Student: The target is a glutaredoxin-like protein from Desulfobacter.

Its sequence is: MCECIPKIYGLSTCSHCRATRKLFDKHNIKYDYIQVDDFQGDERNAVLNEIKILNPRCSFPTIKINKETVIVGNKENDIKKALGIIK

The starting nanobody is: EVQLVESGGGLVQPGGSLRLSCAASGRTDSVFFMAWYRQAPGKGRELVAGIYFNGTTYYADSVKGRFTISRDNAKNTLYLQMNSLRPEDTAVYYCVASDGLVVLLRRRGNGPDDYWGQGTLVTVSS

The predicted pose of the binder on its target:
């Protein structure tokens, strides 16, 4: 069943991150929102390093749909396809 | 779904070494992150070390320089080499597969994408 929850990495000041969250909420998709601003010191560095593994540019939003699918930016059609909302 | 089985625990003198193994089976071909947690008697679980699929590692400050995490992708096996062991390293050690270090930290290993082994006991005593 659903053993994989999408992760959205973002910043509090990022409008595209808010737009991505609205898209997920609109379609009732459960997700983890990971806001870099919430971390400090070594933990923030660890968060940034994890994002760079997914997206070397370390830009926002970075959206990990599952273990193999990462989308960078609020690319609505790509996101909808990855979530199975459209073909 | 991933199944994890730890081995290699035992009794060792302070200053000694042990190597823990974690055999992974099931849907292991795309595991993003694996880690070792430990739980000492009467204490909470703590993240000890982790490794991403691309080889990037993480270590807790308490074990840096003494422990080395590694992964053999061909054998689907995670290792923890523990050197210079101290009595405070005594704990049950657990292998974990997860979607990432941040997910483990934020959800304290209780996320829906977190898979745990049964644990292996390490005792460091004279």
């Amino acid at each position: 069943m659903c053993e994989c929850i999408p992760k959205i990495y973002g910043l509090s000041t990022c409008s595209h991150c808010r737009a991505t969250r609205k898209l997920f909420d609109k379609h009732n998709i459960k997700y983890d929102y990971i806001q870099v601003d919430d971390f400090q010191g070594d933990e923030r560095n660890a968060v940034l390093n994890e994002i760079k593994i997914l997206n070397p540019r370390c830009s926002f939003p970075t959206i990990k749909i599952n273990k193999e699918t990462v989308i960078v930016g609020n690319k609505e059609n790509d996101i909808k396809k990855a979530l199975g909302i459209i073909k | 779904e991933v199944q994890l089985v730890e081995s290699g625990g035992g009794l060792v003198q302070p200053g000694g070494s042990l190597r823990l193994s974690c055999a992974a089976s099931g849907r292991t071909d795309s595991v993003f992150f694996m880690a070792w947690y430990r739980q000492a008697p009467g204490k909470g679980r703590e993240l000890v070390a982790g490794i991403y699929f691309n080889g990037t590692t993480y270590y807790a400050d308490s074990v840096k320089g003494r422990f080395t995490i590694s992964r053999d992708n061909a054998k689907n096996t995670l290792y923890l080499q523990m050197n210079s062991l101290r009595p405070e390293d005594t704990a049950v050690y657990y292998c974990v597969a997860s979607d990432g270090l941040v997910v483990l930290l934020r959800r304290r290993g209780n996320g829906p994408d977190d898979y745990w082994g049964q644990g292996t006991l390490v005792t460091v005593s004279s």

Tutor: All the structures and outcomes here are computed predictions, and none has been tested by experiment.

Student: Numbering each chain sequentially, what does the binder edit Phe32Val in CDR1 do?

Tutor: It is far inferior to the starting design, our baseline, by the score. Phe32 rests against the target's Glu50, Ile53, Leu54 and Lys64, while the valine variant has no reliable predicted placement. Valine is probably too short to cover that partly hydrophobic patch.

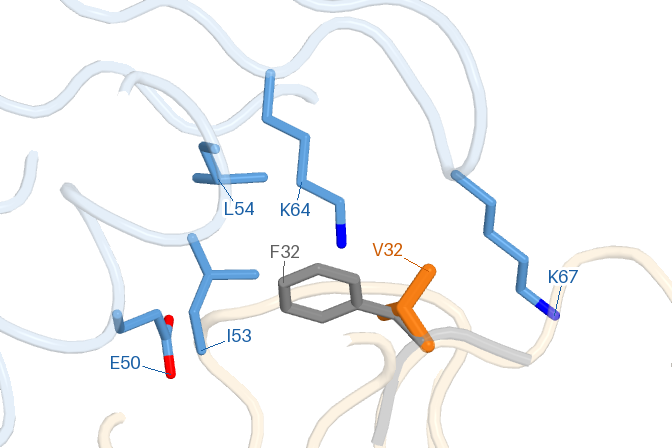
Phe32Val overlaid on the baseline pose, with the old side chain gray, the new one orange, and target Glu50, Ile53, Leu54 and Lys64 blue. Here and below, any dashes link polar atoms that lie close in one sampled model; the description keeps to bonds found in a majority of the models.

Student: What about Asp99Glu, Val103Ile and Arg107Gly in CDR3?

Tutor: By the score, this step is far inferior. In the baseline, Asp99 forms salt bridges with target Lys7 and Lys64, Val103 lies against that same Lys7, and Arg107 pairs with target Asp32. The variant cannot be placed with confidence. A longer acid may fit the lysines poorly, and glycine cannot form a salt bridge, but the effects are not separable.

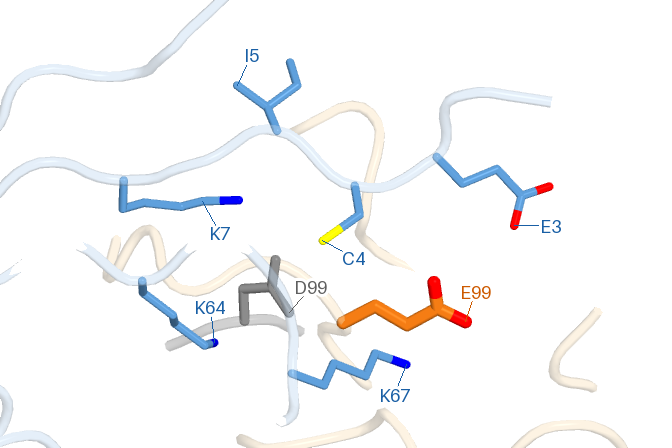
Asp99Glu overlaid on the baseline pose, near target Lys7 and Lys64.

Student: How do Val31Ile, Asn54Asp and Pro112Asp fare, one in each CDR?

Tutor: They are far inferior by the score, with no dependable pose. Val31 and Asn54 only graze target Lys67 and Ile53, respectively, while Pro112 sits against target Ile5. Putting acids beside isoleucines may be costly, though no single edit can be blamed.

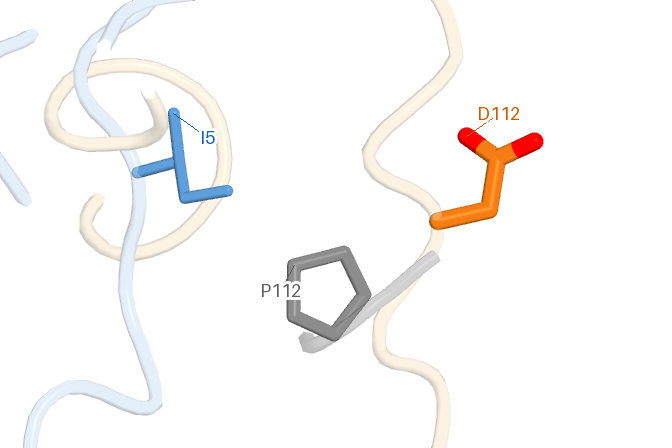
Pro112Asp overlaid on the baseline pose, beside target Ile5.

Student: And Val102Phe alone, in CDR3?

Tutor: That is far inferior by the score. Val102 nestles among target Ile34, Phe39, Val47 and Glu50, with a backbone hydrogen bond to the glutamate. Phenylalanine leaves the pose unresolved, suggesting that its ring is too bulky for this site despite being hydrophobic.

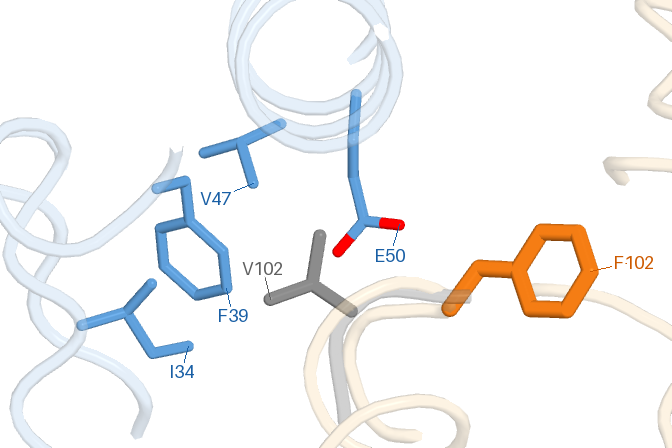
Val102Phe overlaid on the baseline pose, among target Ile34, Phe39, Val47 and Glu50.

Student: What happens with Ser30Thr in CDR1 and Tyr52Phe in CDR2?

Tutor: The pair is inferior by the score. Thr30 keeps serine's contact with target Lys67 and adds a backbone hydrogen bond to it. Phe52 still lies against target Glu50 and Ile53, but without the hydroxyl it loses the hydrogen bond to Glu50. That loss is a plausible cause, although other contacts shift too.

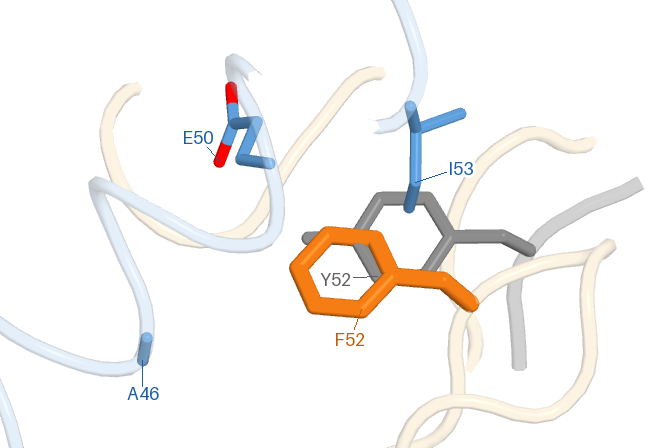
Tyr52Phe with target Ala46, Glu50 and Ile53.

Student: What of Thr56Ile in CDR2, with Asp99Trp and Arg106Leu in CDR3?

Tutor: The result is far inferior by the score and has no trustworthy pose. In the baseline, Thr56 touches target Ile53, and Arg106 pairs with target Asp32 while leaning on target Ile34. Replacing Asp99 and Arg106 removes the charges behind their salt bridges, which may explain the drop.

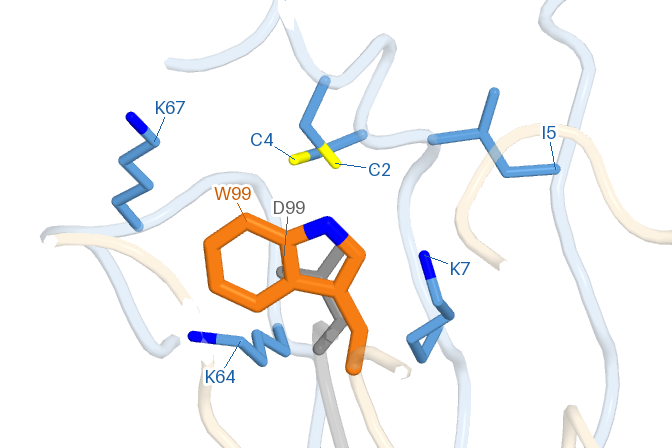
Asp99Trp with target Cys4, Ile5, Lys7 and Lys64.

Student: Suppose the step has only Asp99Trp and Arg106Leu?

Tutor: It too is far inferior to the baseline by the score. The placement stays uncertain with Thr56 intact, so swapping those two salt-bridging residues for hydrophobic ones is enough to do the damage. Their individual shares are unknown.

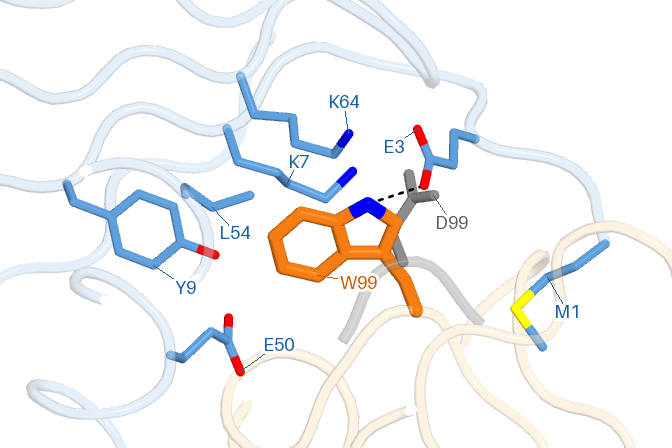
Asp99Trp with target Lys7, Tyr9, Glu50 and Lys64.

Student: How about Val102His and Arg107Asn?

Tutor: By the score, they are inferior. His102 keeps contact with target Ile34, reaches target Tyr9 and adds a hydrogen bond to target Glu50, but gives up valine's packing against Phe39 and Val47 of the target. Asn107 loses the salt bridge to target Asp32. The new polar contact apparently does not make up for the losses.

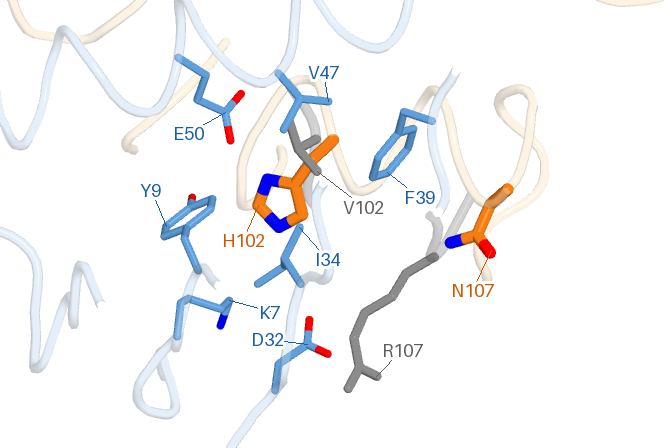
Val102His and Arg107Asn with target Tyr9, Asp32, Ile34 and Glu50.

Student: What do Asp113Arg and Tyr115Arg do, late in CDR3?

Tutor: They make the design inferior by the score. Arg113 hydrogen-bonds to the target backbone at Glu3 instead of Ile5, and the aspartate's salt bridge to target Lys7 is gone. Binder Asp99 also loses its bridge to that lysine, while position 115 has no lasting contact either way. The lysine seems to prefer acidic neighbors.

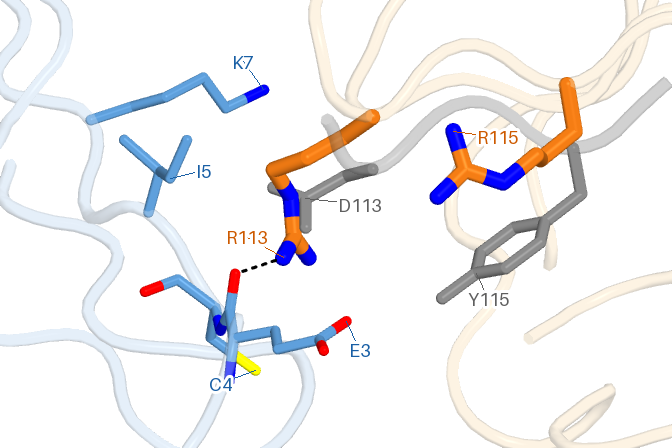
Asp113Arg and Tyr115Arg with target Glu3, Cys4, Ile5 and Lys7.

Student: And Ser30Arg by itself?

Tutor: It is about level by the score, so the baseline stays. The side chain trades contact with target Lys67 for target Glu68, and binder Asp99 loses its backbone hydrogen bond to target Lys64. Position 30 appears to have room for a larger residue.

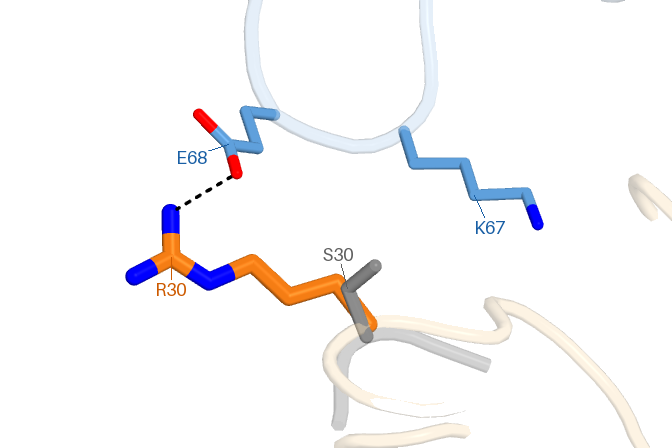
Ser30Arg with target Lys67 and Glu68.

Student: What comes of Phe32His with Arg107His?

Tutor: A design far inferior by the score, whose position on the target is uncertain. Histidine is more polar than the phenylalanine that covers target Ile53 and Leu54. Being mostly neutral, it is also a poor substitute for arginine opposite target Asp32. Either edit could matter.

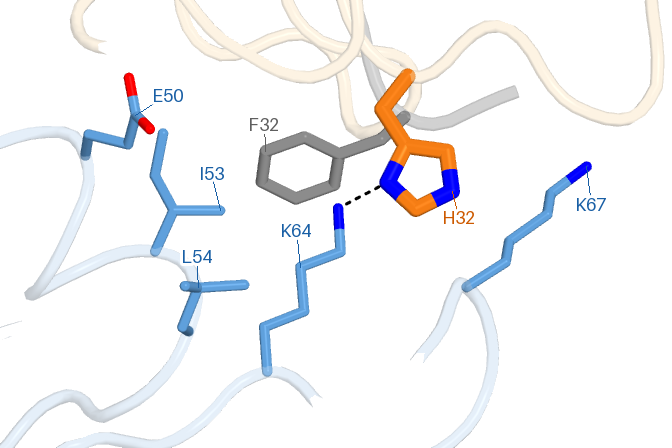
Phe32His with target Glu50, Ile53, Leu54 and Lys64.

Student: How does the step with Ser30Lys, Gly100Lys and Val103Met turn out?

Tutor: Far inferior by the score, and no convincing pose emerges. In the baseline, Ser30 meets target Lys67, Val103 meets target Lys7, and Gly100 in CDR3 just brushes target Glu50. The added lysines may be repelled by the target's own, or the loop may need glycine's small size.

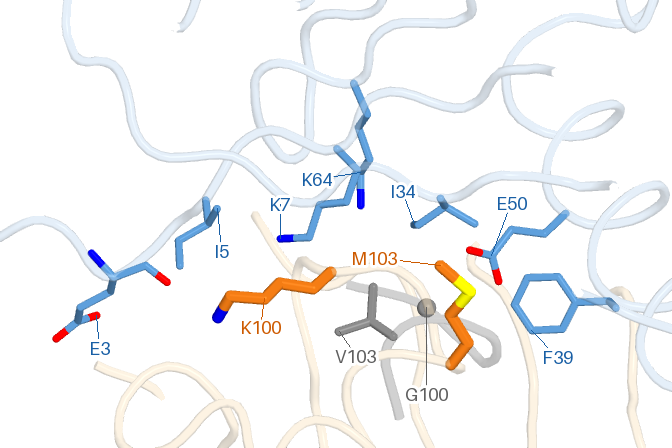
Val103Met and Gly100Lys overlaid on the baseline pose, near target Lys7, Glu50 and Lys64.

Student: What about Gly100Arg with Val102His?

Tutor: This pair is far inferior by the score. Valine's hydrophobic fit is given up, and no reliable pose shows what replaces it. His102 did allow a pose alongside Arg107Asn, so suspicion falls on Arg100, though it is not tested alone.

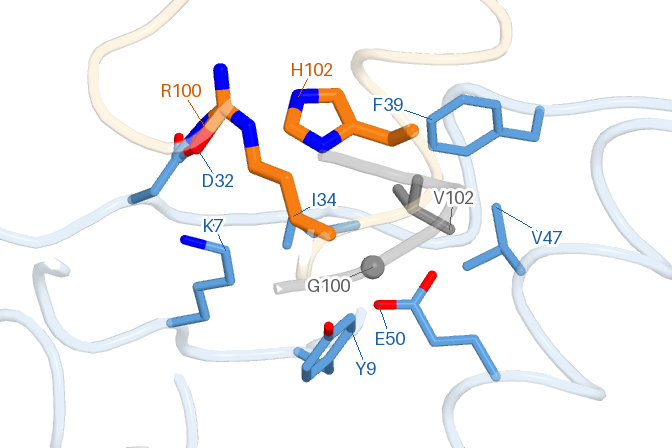
Val102His and Gly100Arg with target Ile34, Phe39, Val47 and Glu50.

Student: And Gly100Tyr, Arg106Lys and Arg107His?

Tutor: By the score they are far inferior, with no settled placement. Both baseline arginines pair with target Asp32, and lysine and histidine may not reproduce that arrangement. Tyrosine could also crowd the loop where glycine fits.

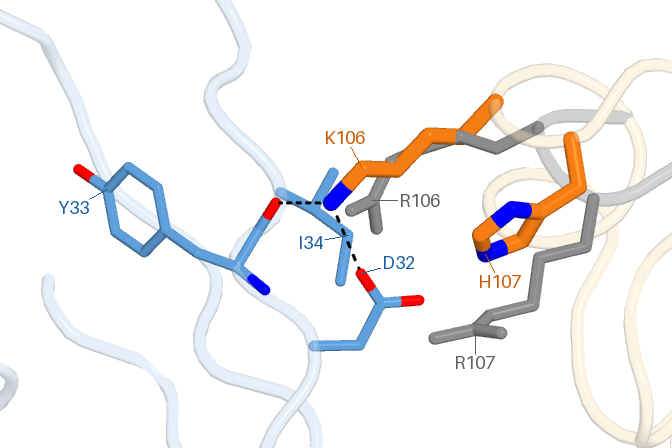
Arg106Lys and Arg107His with target Asp32, Tyr33 and Ile34.

Student: Where do Asp99Gln and Arg106His land?

Tutor: They come out far inferior by the score, and the pose is in doubt. Glutamine can hydrogen-bond but lacks the charge that pairs Asp99 with target Lys7 and Lys64. Histidine probably also forfeits the bridge to target Asp32, so polarity alone seems insufficient.

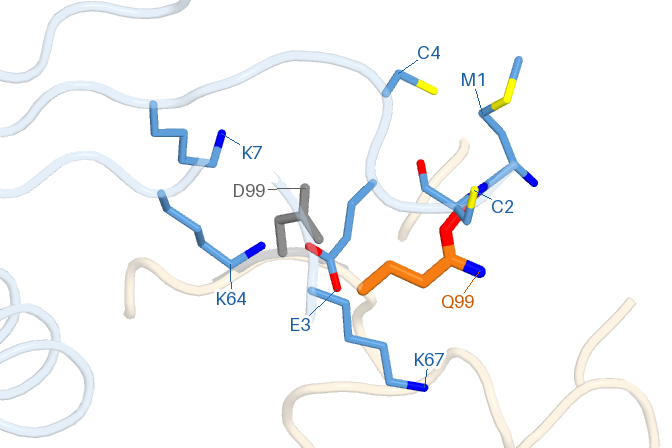
Asp99Gln with target Cys4, Lys7 and Lys64.

Student: What is the effect of Asn54Leu and Gly100Tyr?

Tutor: The variant is far inferior by the score and lacks a credible pose. The original residues only skim target Ile53 and Glu50, so lost contacts do not explain it. Every variant replacing Gly100 fares badly, which hints at a role in loop shape, but each carries other edits.

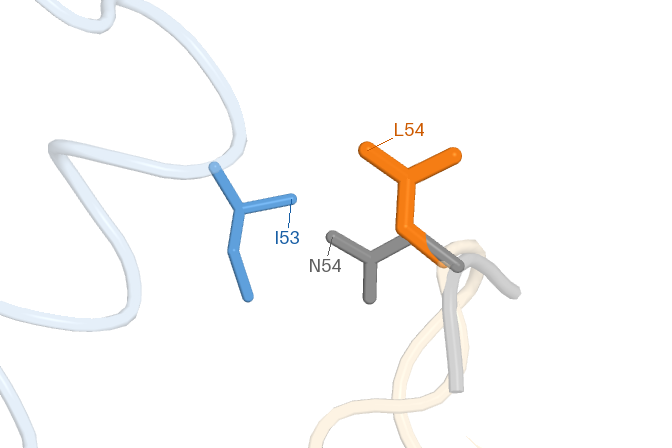
Asn54Leu overlaid on the baseline pose, beside target Ile53.

Student: How about Ser30Trp and Arg106Phe?

Tutor: This step is superior by the score, and both edits enter the baseline. Trp30 leaves target Lys67 to lie against target Cys2 and Cys4, while binder Phe53 picks up the lysine. Phe106 gives up the salt bridge to target Asp32 but stays against target Ile34. Aromatic rings may suit these nonpolar side chains, though neither edit can claim the gain alone.

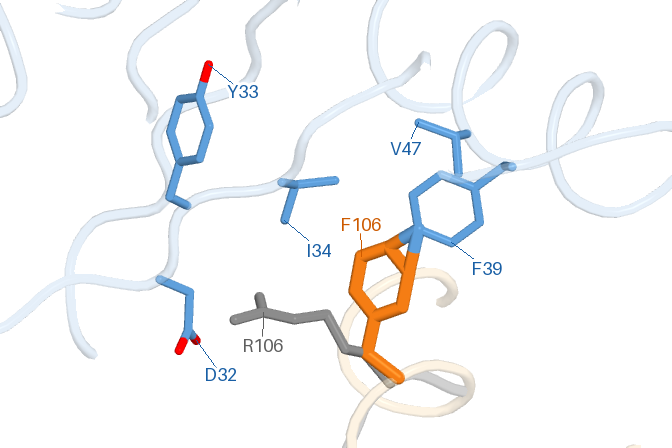
Arg106Phe with target Asp32, Ile34 and Phe39.

Student: What do Met34Glu in CDR1, plus Leu105Trp and Asp113Glu in CDR3, do to that baseline?

Tutor: By the score the result is superior, and all three carry forward. Trp105 reaches Glu43 and Ala46 on a target helix, where leucine has no stable contact. Glu113 preserves aspartate's salt bridge to target Lys7 and its hydrogen bonds to the target backbone at Cys4 and Ile5. Binder position 34 has no steady contact before or after. The added tryptophan packing is a plausible explanation, but it is not isolated.

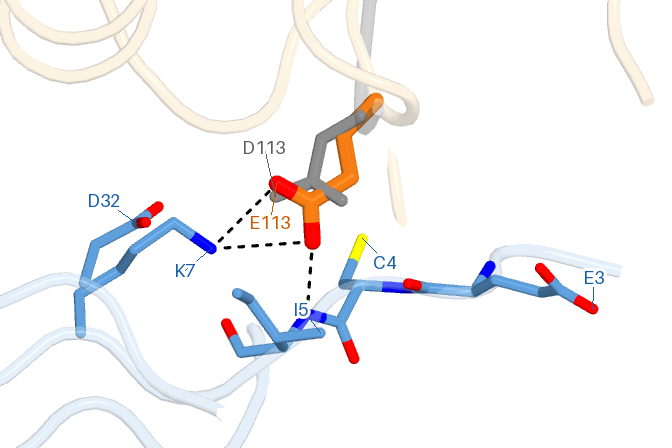
Asp113Glu with target Cys4, Ile5, Lys7 and Asp32.

Student: And Pro112Arg in CDR3?

Tutor: It is superior by the score and is kept. Pro112 has no persistent contact in this baseline, and arginine only grazes target Glu3. Elsewhere, binder Asn54 gains contact with target Ile53, and binder Phe106 shifts from target Asp32 to Phe39. Binder Val103 leaves target Lys7, and binder Arg107 loses its salt bridge. Attraction to the glutamate or a changed loop shape might help, but the contacts give no clear explanation.

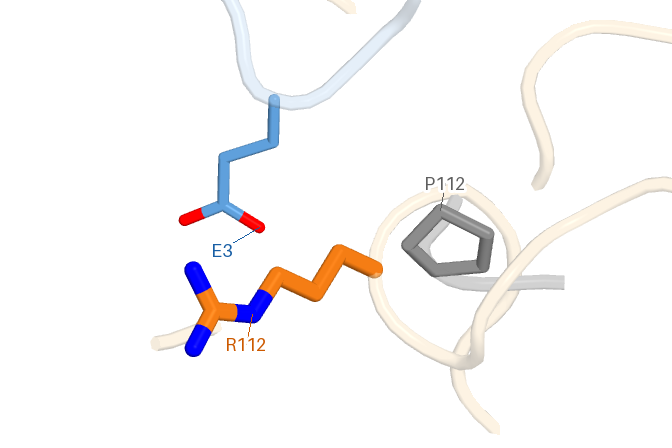
Pro112Arg beside target Glu3.

Student: Which design is best overall?

Tutor: The one carrying Ser30Trp, Met34Glu, Leu105Trp, Arg106Phe, Pro112Arg and Asp113Glu. It is far superior to the start by the score, and its interface is predicted with confidence.

Its sequence is: EVQLVESGGGLVQPGGSLRLSCAASGRTDWVFFEAWYRQAPGKGRELVAGIYFNGTTYYADSVKGRFTISRDNAKNTLYLQMNSLRPEDTAVYYCVASDGLVVLWFRRGNGREDYWGQGTLVTVSS

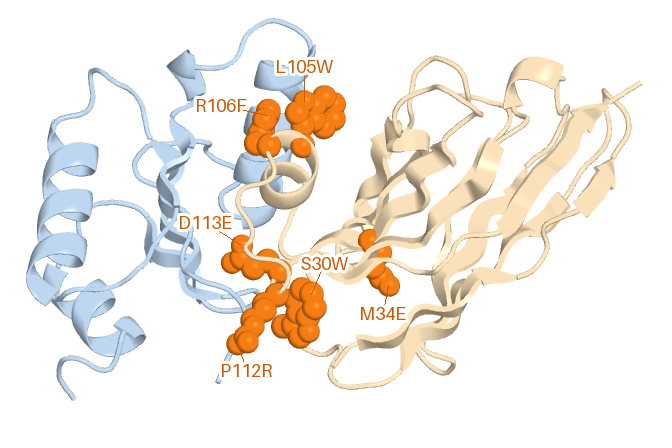
The whole final complex, with the target pale blue, the binder pale orange, and side chains that differ from the start as orange spheres.

Student: What does this target want from a binder?

Tutor: The predictions favor two hydrophobic anchors, each supported by a single edit: Phe32 against target Ile53 and Leu54, and a compact Val102 against target Ile34 and Val47. Less directly, they favor acids at binder positions 99 and 113, both facing target Lys7 and the first also facing target Lys64, along with Tyr52 hydrogen-bonding to target Glu50. Aromatic residues at binder positions 30, 105 and 106 accompany gains, and arginine is preferred to proline at 112 once those are present. The salt bridges to target Asp32 appear dispensable, since the best design has none.

In the binder, the predictions argue against shrinking Phe32 or enlarging Val102. With less certainty, because those edits come in groups, they also disfavor removing the negative charge at 99 or 113, dropping the Tyr52 hydroxyl, and putting a large side chain in place of Gly100.